# Fitting a nanobody to an antibiotic biosynthesis monooxygenase

A surface that mixes aromatic rings with polar groups asks two things of a binder: to cover the hydrophobic patches closely, and to leave no buried polar atom without a partner. The site here, on an antibiotic biosynthesis monooxygenase from Alphaproteobacteria, posed that problem across helices, strands and a loop.

Target sequence: MYIAMNRFKVIKGMEAEFEEVWRNRPRNLHEMEGYVSFNLLKGATAEDHTLYSSHTVWQTQENFVAWTKSQQFRDSHKGAGDRKPMFLGHPNFEGFESVEGVG

Starting nanobody, with 119 residues: QVQLVESGGGLVQAGGTLKLSCAASGSDSLIIVMAWYRQAPGKQRELVASIYLGYLLYYADSVKGRFTISKDNAENTLYLRMNSLKPEDTAVYYCKAEALEGNLLRDYWGQGTQVTVSS

Co-folded model of the target and the binder:
């Protein structure tokens, strides 16, 4: 399995607005080959941000890559760049492949 | 393997406009981030603007409302349109790509293009 995480440093005080964007986002992930699951994760609060991560599970890395290049991906992110910034900098990508026999 | 070539820098008076280009070529890797950085003499290289996964835009506070980042997917070219330039914007501007190549995240940098803003 392949796990793709996008980590966001959400500006303190904007947590509810950030989460609402994700609640209202059209989701076409279940149409994609190899999709397993999706969650938005809330992490620790630092001095200037609260850490969040999207957490998407795929059967293979190739399934994830195909999704990022798909019309479904473009459709679900249409207009997302028009909002005021809710997080510091750009997100950080982290990809993980499950280790066989561990888990 | 990604290759990045910047162009469009030059000398301009304060209040002027420049458009930087970064032509990307090479690998069919997934590009996670395309970004513009700048480095003024004696300073650390700083992020100016970025496009994350082709859709999510970021701007540093010092350039918000003046600079616009965009990408032409057909020409595989990243742009930075810089309006209302100030002497403080004087720097070498670098294009960066962060690419996923199999299990490797690799950073690619252009050679940079000089922007000089006179008062």
């Amino acid at each position: 399995m392949y796990i793709a995480m996008n980590r966001f440093k959400v500006i303190k005080g904007m947590e509810a607005e950030f989460e609402e964007v994700w609640r209202n986002r059209p989701r076409n992930l279940h149409e994609m080959e190899g999709y397993v699951s999706f969650n938005l994760l809330k992490g620790a609060t630092a001095e200037d941000h609260t850490l969040y991560s999207s957490h998407t599970v795929w059967q293979t890395q190739e399934n994830f890559v195909a999704w990022t290049k798909s019309q479904q991906f473009r459709d679900s992110h249409k207009g997302a760049g028009d909002r005021k910034p809710m997080f510091l900098g750009h997100p950080n990508f982290e990809g993980f492949e499950s280790v066989e026999g561990v888990g | 393997q990604v290759q990045l070539v910047e162009s469009g820098g030059g000398l301009v008076q304060a209040g002027g406009t420049l458009k930087l280009s970064c032509a990307a070529s090479g690998s069919d890797s997934l590009i996670i981030v395309m970004a513009w950085y700048r480095q003024a003499p004696g300073k650390q290289r700083e992020l100016v603007a970025s496009i994350y996964l082709g859709y999510l835009l970021y701007y540093a506070d010092s350039v918000k409302g003046r600079f616009t980042i965009s990408k032409d997917n057909a020409e595989n070219t990243l742009y930075l349109r810089m309006n209302s330039l100030k002497p403080e914007d004087t720097a070498v501007y670098y294009c960066k790509a962060e690419a996923l190549e199999g299990n490797l995240l690799r950073d690619y940098w252009g050679q940079g293009t000089q922007v000089t803003v006179s008062s």

Residues are numbered sequentially along each chain, without an antibody numbering scheme. All structures and binding effects below came from computation rather than measurement.

At the start, CDR1 placed L30 against target F64, V65 and T68, I32 against F93, and V33 against H90. CDR2 reached from target N6 and the F87–P91 loop to the helical residues F73, H77 and A80. In CDR3, L100 met target F93, and the G102 backbone hydrogen-bonded to target Q61. Each mutant was built on, and compared with, the best design so far, called the reference.

## 1. V33M

Against the reference, V33M likely tied on binding. In CDR1, V33 rested against target H90, whereas methionine only grazed it. The longer, more flexible side chain apparently offered no advantage, and valine stayed.

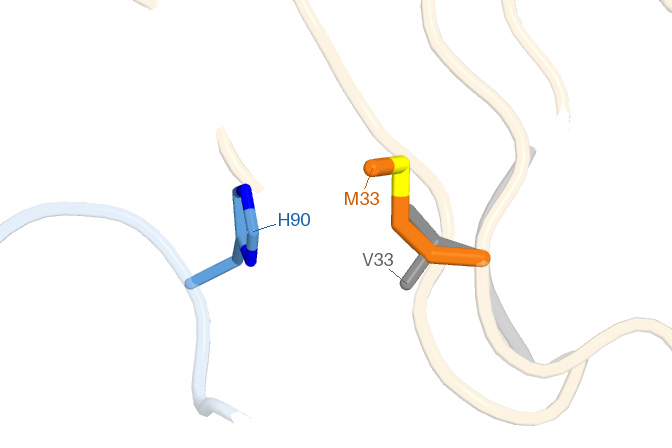
V33M beside target H90, with the old side chain in gray, the new one in orange and target residues in blue. Here and below, any dashes link polar atoms that lie close in one sampled model; the discussion ignores those that don't recur across predictions.

## 2. L56F

The predicted effect of L56F on binding was unfavorable. L56, in CDR2, lay against target F87 and P91. The mutant could not be placed reliably on the target, so its contacts are unknown. A rigid aromatic ring may be too bulky for a space that accommodated leucine.

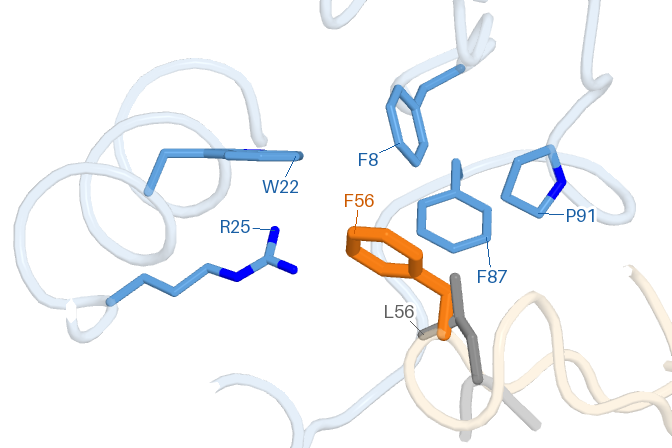
L56F with target F8, W22, R25, F87 and P91.

## 3. Y52V

According to the prediction, Y52V bound far worse than the reference. Y52, in CDR2, hydrogen-bonded to target N6 and the F93 backbone while lying against N6, H90 and P91. No dependable pose emerged for the mutant. Valine has neither tyrosine's reach nor its hydroxyl, so it presumably could not supply that combination of surface contact and polar pairing.

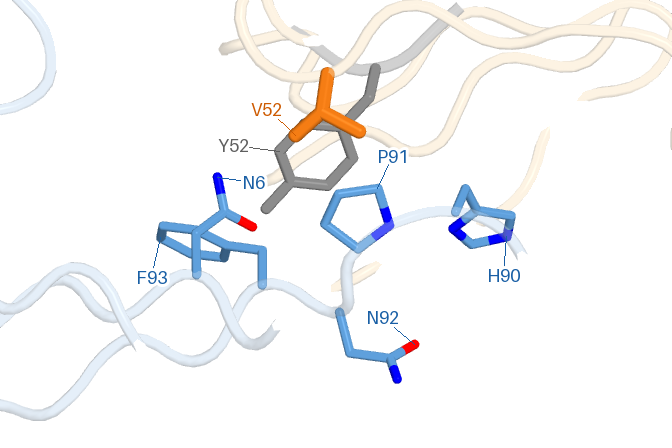
Y52V with target N6, H90, P91, N92 and F93.

## 4. Y58I

With Y58I, predicted binding stayed about level. Y58, in CDR2, covered target G89. Isoleucine kept that contact and added H90, but binder V33 lost its own contact with H90. The exchange may have evened out, and the ring seemed dispensable here. Tyrosine was retained.

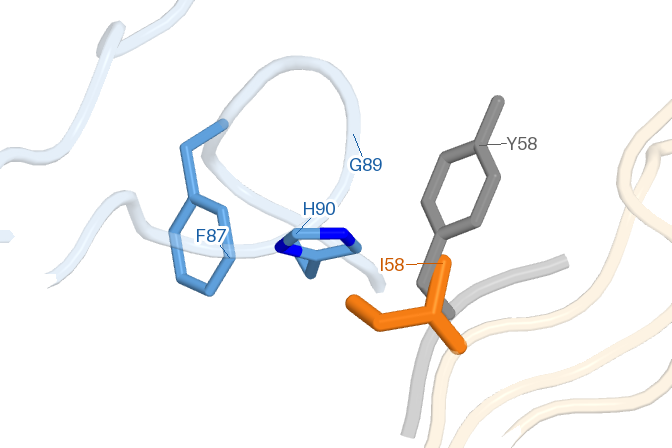
Y58I with target F87, G89 and H90.

## 5. M34L/E101Q

M34L/E101Q likely made the nanobody a tighter binder, and this mutant became the reference. Neither position 34 in CDR1 nor position 101 in CDR3 touched the target consistently, before or after, so the contacts did not explain the gain. Altered internal packing or the removal of a negative charge could have contributed, but neither mutation was tested alone.

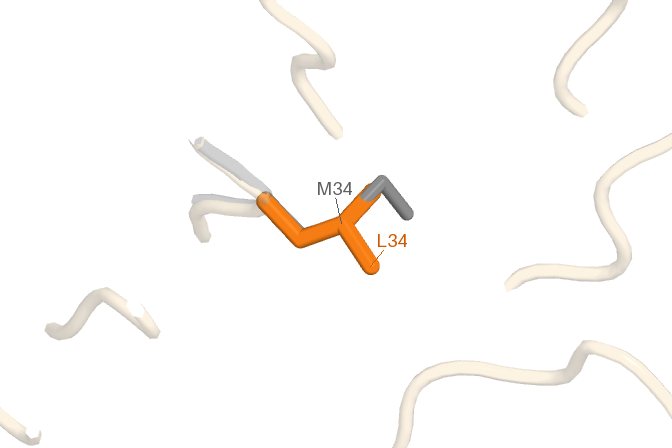
M34L, with no target residue near enough to be drawn.

## 6. L53M/Q101E

L53M/Q101E came out roughly even with the reference in predicted binding. In CDR2, L53 only brushed target N6 and F73, while methionine settled against F73. The restored E101 made no lasting contact. Elsewhere, the backbone of binder D28 gained a hydrogen bond to target K69, and binder Y52 regained contact with H90. Better packing might have offset a cost of restoring the charge, or both mutations might have been neutral. Neither was kept.

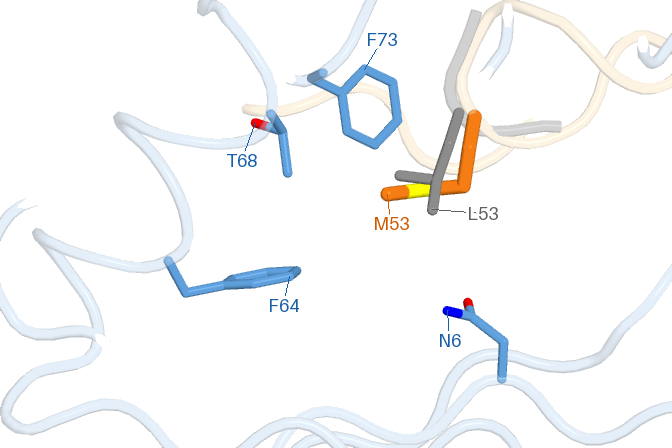
L53M with target N6, F64, T68 and F73.

## 7. E98Q

E98Q had a favorable computed effect on binding and joined M34L/E101Q in the reference. This CDR3 position made no persistent target contact as either glutamate or glutamine. Because the mutation removes a charge while nearly preserving shape, an effect on longer-range electrostatics or loop conformation is plausible, though the contacts offered no explanation.

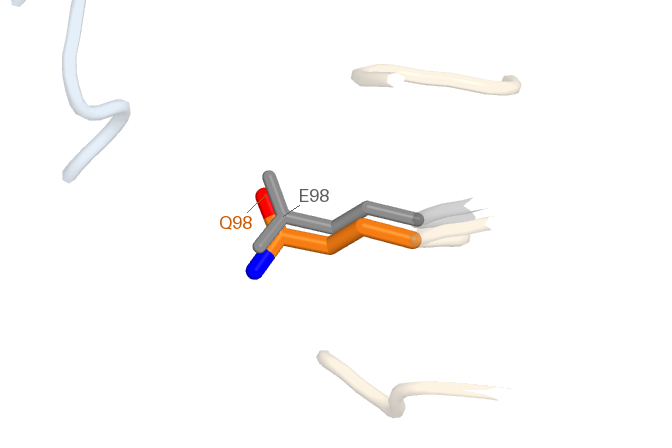
E98Q, with no target residue within drawing range.

## 8. Y52S

The Y52S mutant was predicted to bind much more weakly than the reference. Serine touched only target P91, giving up tyrosine's contact with N6 and its hydrogen bonds to N6 and the F93 backbone. Binder L47 picked up target G89 and H90, and L56 picked up F8, without making good the loss. A hydroxyl on so short a side chain probably could not reach tyrosine's partners.

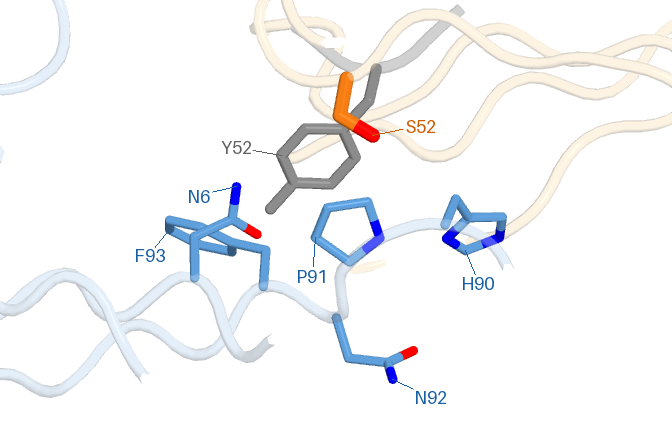
Y52S with target N6, H90, P91, N92 and F93.

## 9. S50I

Modelled binding went down with S50I. S50, in CDR2, made only glancing contact with target H90. Isoleucine pressed against that ring, but binder V33 lost its hold on it. The branched side chain may have crowded out an existing contact in making its own.

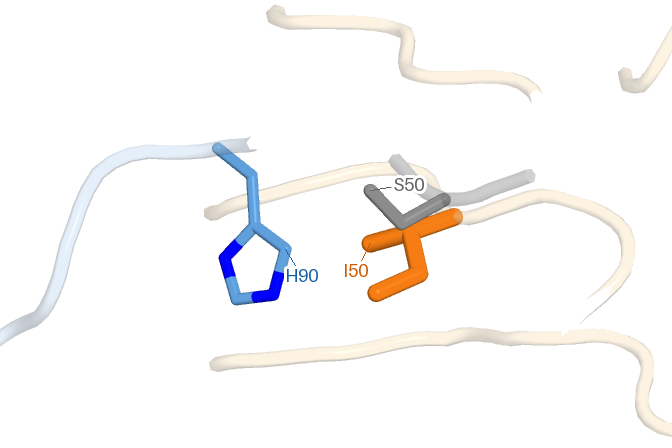
S50I beside target H90.

## 10. S50Q/Y55N

S50Q/Y55N likely made the nanobody a far looser binder. Q50 contacted and hydrogen-bonded to target H90, again at the expense of binder V33. Y55, in CDR2, had spanned target F73, H77 and A80, whereas asparagine touched only H77 and hydrogen-bonded to its backbone. The new polar bonds seemingly could not replace the lost hydrophobic coverage, although the damage could not be divided between the mutations.

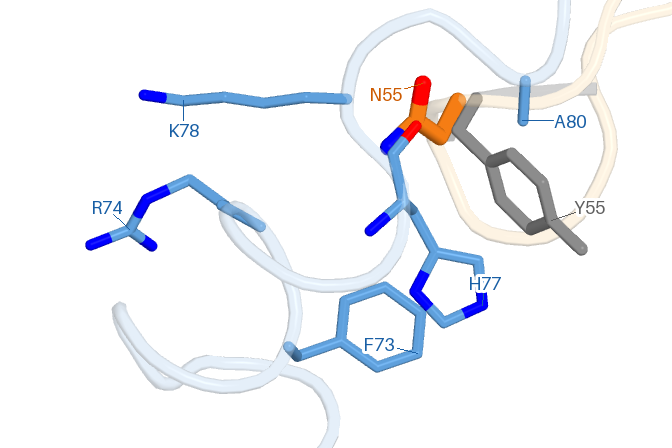
Y55N with target F73, R74, H77, K78 and A80.

## 11. I32G

Set against the reference, I32G lost heavily on predicted binding. I32, in CDR1, lay against target F93, and the mutant's placement was too uncertain to assign contacts. Glycine removes the hydrophobic side chain and frees the backbone, so both an uncovered ring and a floppier loop may have been costly.

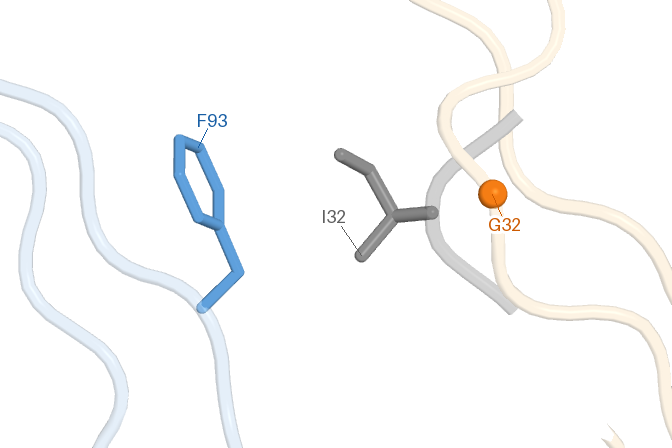
I32G, laid onto the earlier design's pose, beside target F93.

## 12. L56V

The computed effect of L56V on binding was strongly unfavorable. Like leucine, valine contacted target F87 and P91. Binder Y52 also gained contact with F93, and Y55 a hydrogen bond to H77, so the contacts alone did not account for the drop. Taken with L56F, the result suggested a close shape requirement, with valine too short and phenylalanine too bulky.

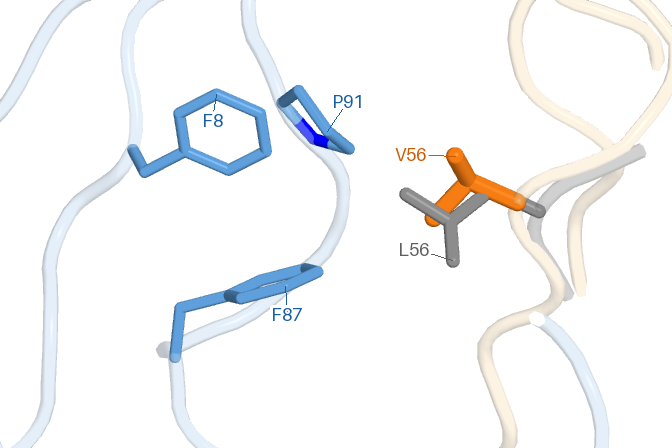
L56V with target F8, F87 and P91.

## 13. L53T

The prediction had L53T binding far worse than the reference. Leucine skimmed target N6 and F73, and threonine skimmed only F73, a small change for so large a penalty. Since methionine had been tolerated in a double mutant, this position may need a longer nonpolar side chain, perhaps to shield the interface or support CDR2.

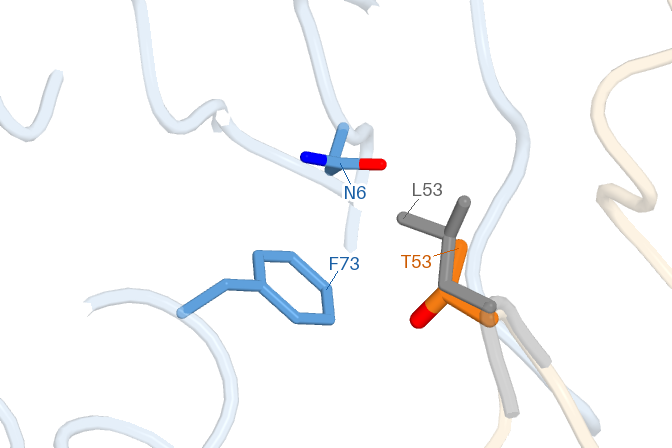
L53T with target N6 and F73.

## 14. V33T

With V33T, predicted binding fell. Threonine only just reached target H90, where valine had sat firmly, although binder Y52 gained contact with F93. Methionine had also loosened the H90 contact without an evident penalty, so the likelier cause was putting a polar hydroxyl in place of a methyl group.

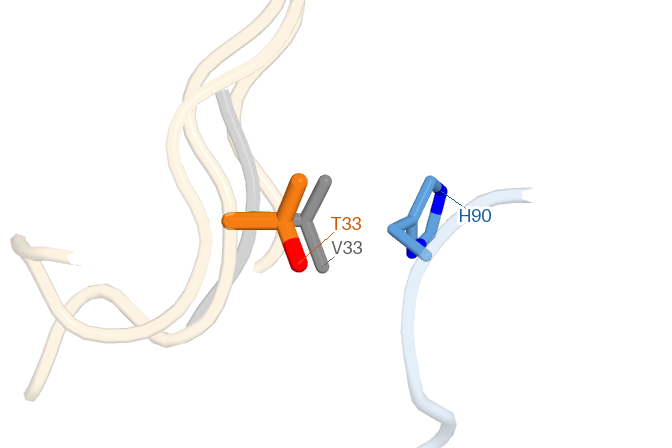
V33T beside target H90.

## 15. Y52M

Y52M was expected to leave the nanobody much more loosely bound. Methionine contacted target N6, P91, N92 and F93, but lacked tyrosine's hydrogen bonds to N6 and the F93 backbone. Nearby, binder L47 reached H90, L57 reached G81, and L56 traded F87 for F8. Broad nonpolar contact was apparently no substitute for a rigid ring carrying a well-placed hydroxyl.

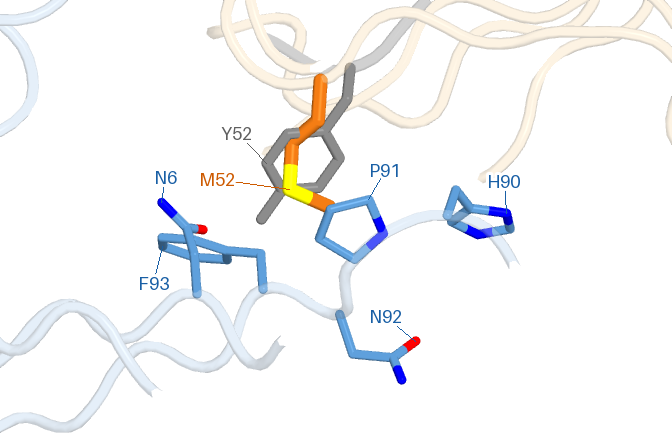
Y52M with target N6, H90, P91, N92 and F93.

## 16. N103L

Against the reference, N103L likely won on binding, and it was carried forward. In CDR3, N103 hovered at the edge of target Q61 and E97. Leucine lay against E97, and binder L53 closed onto F73. Although glutamate ends in a charge, its methylene groups offer nonpolar surface, which leucine may have covered better than asparagine.

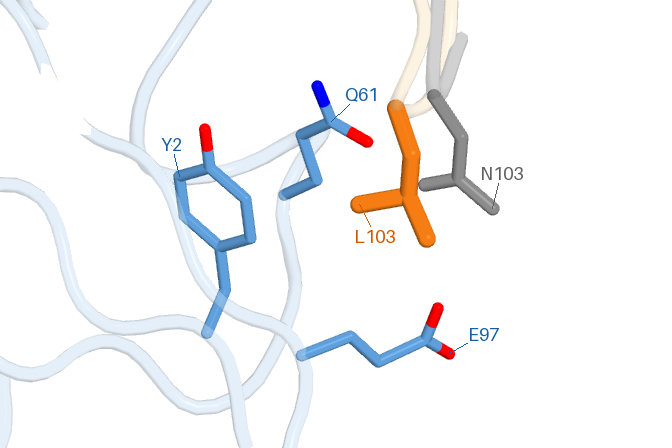
N103L with target Y2, Q61 and E97.

## 17. Y52M

Made on the reference carrying L103, Y52M was again strongly unfavorable for predicted binding. Methionine touched target P91, N92 and F93, losing tyrosine's hydrogen bonds and its contacts with N6 and H90. Binder L56 gained F8, L57 gained G81, and Y58 gained H90. The improvement in CDR3 did not appear to lessen the need for tyrosine, which was retained.

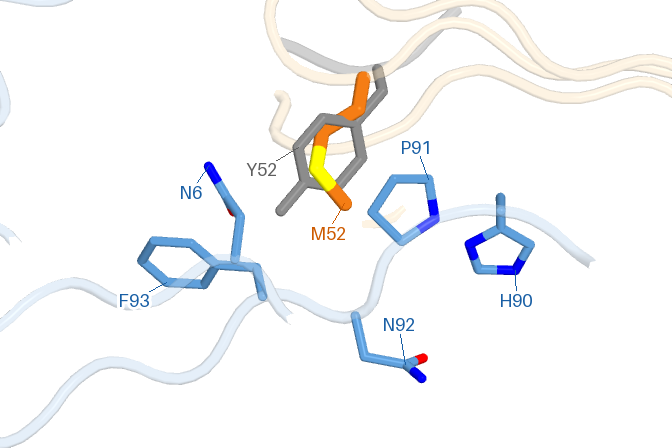
Y52M in the L103 background, with target N6, H90, P91, N92 and F93.

## The final design

The best design overall carried M34L/E98Q/E101Q/N103L. It was predicted to bind far better than the starting nanobody, with a confidently modelled interface.

Final sequence: QVQLVESGGGLVQAGGTLKLSCAASGSDSLIIVLAWYRQAPGKQRELVASIYLGYLLYYADSVKGRFTISKDNAENTLYLRMNSLKPEDTAVYYCKAQALQGLLLRDYWGQGTQVTVSS

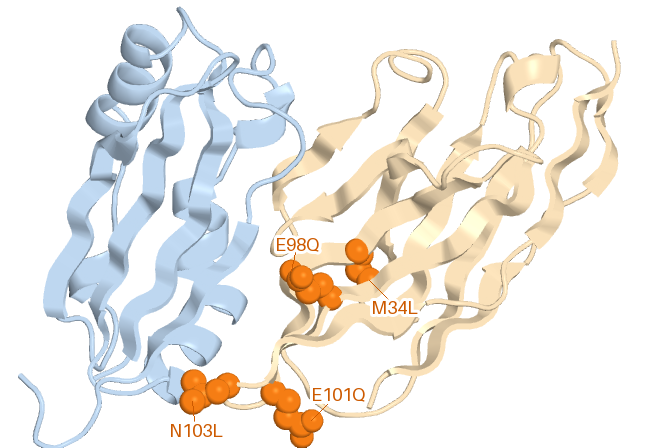
The final complex, with the target in pale blue, the binder in pale orange and side chains that differ from the start as orange spheres.

## What this target wants

The predictions favored a tyrosine at binder position 52, lying against target H90 and P91 and hydrogen-bonding to N6 and the F93 backbone. Valine, serine and methionine all fell far short. Around it, they favored well-fitted hydrophobic side chains: I32 on target F93, L56 on F87 and P91, a long nonpolar residue at 53 beside F73, and a nonpolar one at 33 by H90. Y55 over target F73, H77 and A80 probably mattered too, though it was changed only in a double mutant. Position 58 accepted isoleucine as well as tyrosine. L30, L100, G102 and L105 also met the target in the final model but were never varied.

The computed gains came from outside that core: leucine at 103 against target E97, neutral glutamine at 98, and the M34L/E101Q pair. The predictions argued against stripping the side chain from 32, putting threonine at 33 or 53, shrinking or enlarging L56, and crowding target H90 with a larger residue at 50. They favored preserving the existing hydrophobic fit and the hydrogen bonds of Y52 over adding contacts that displace them.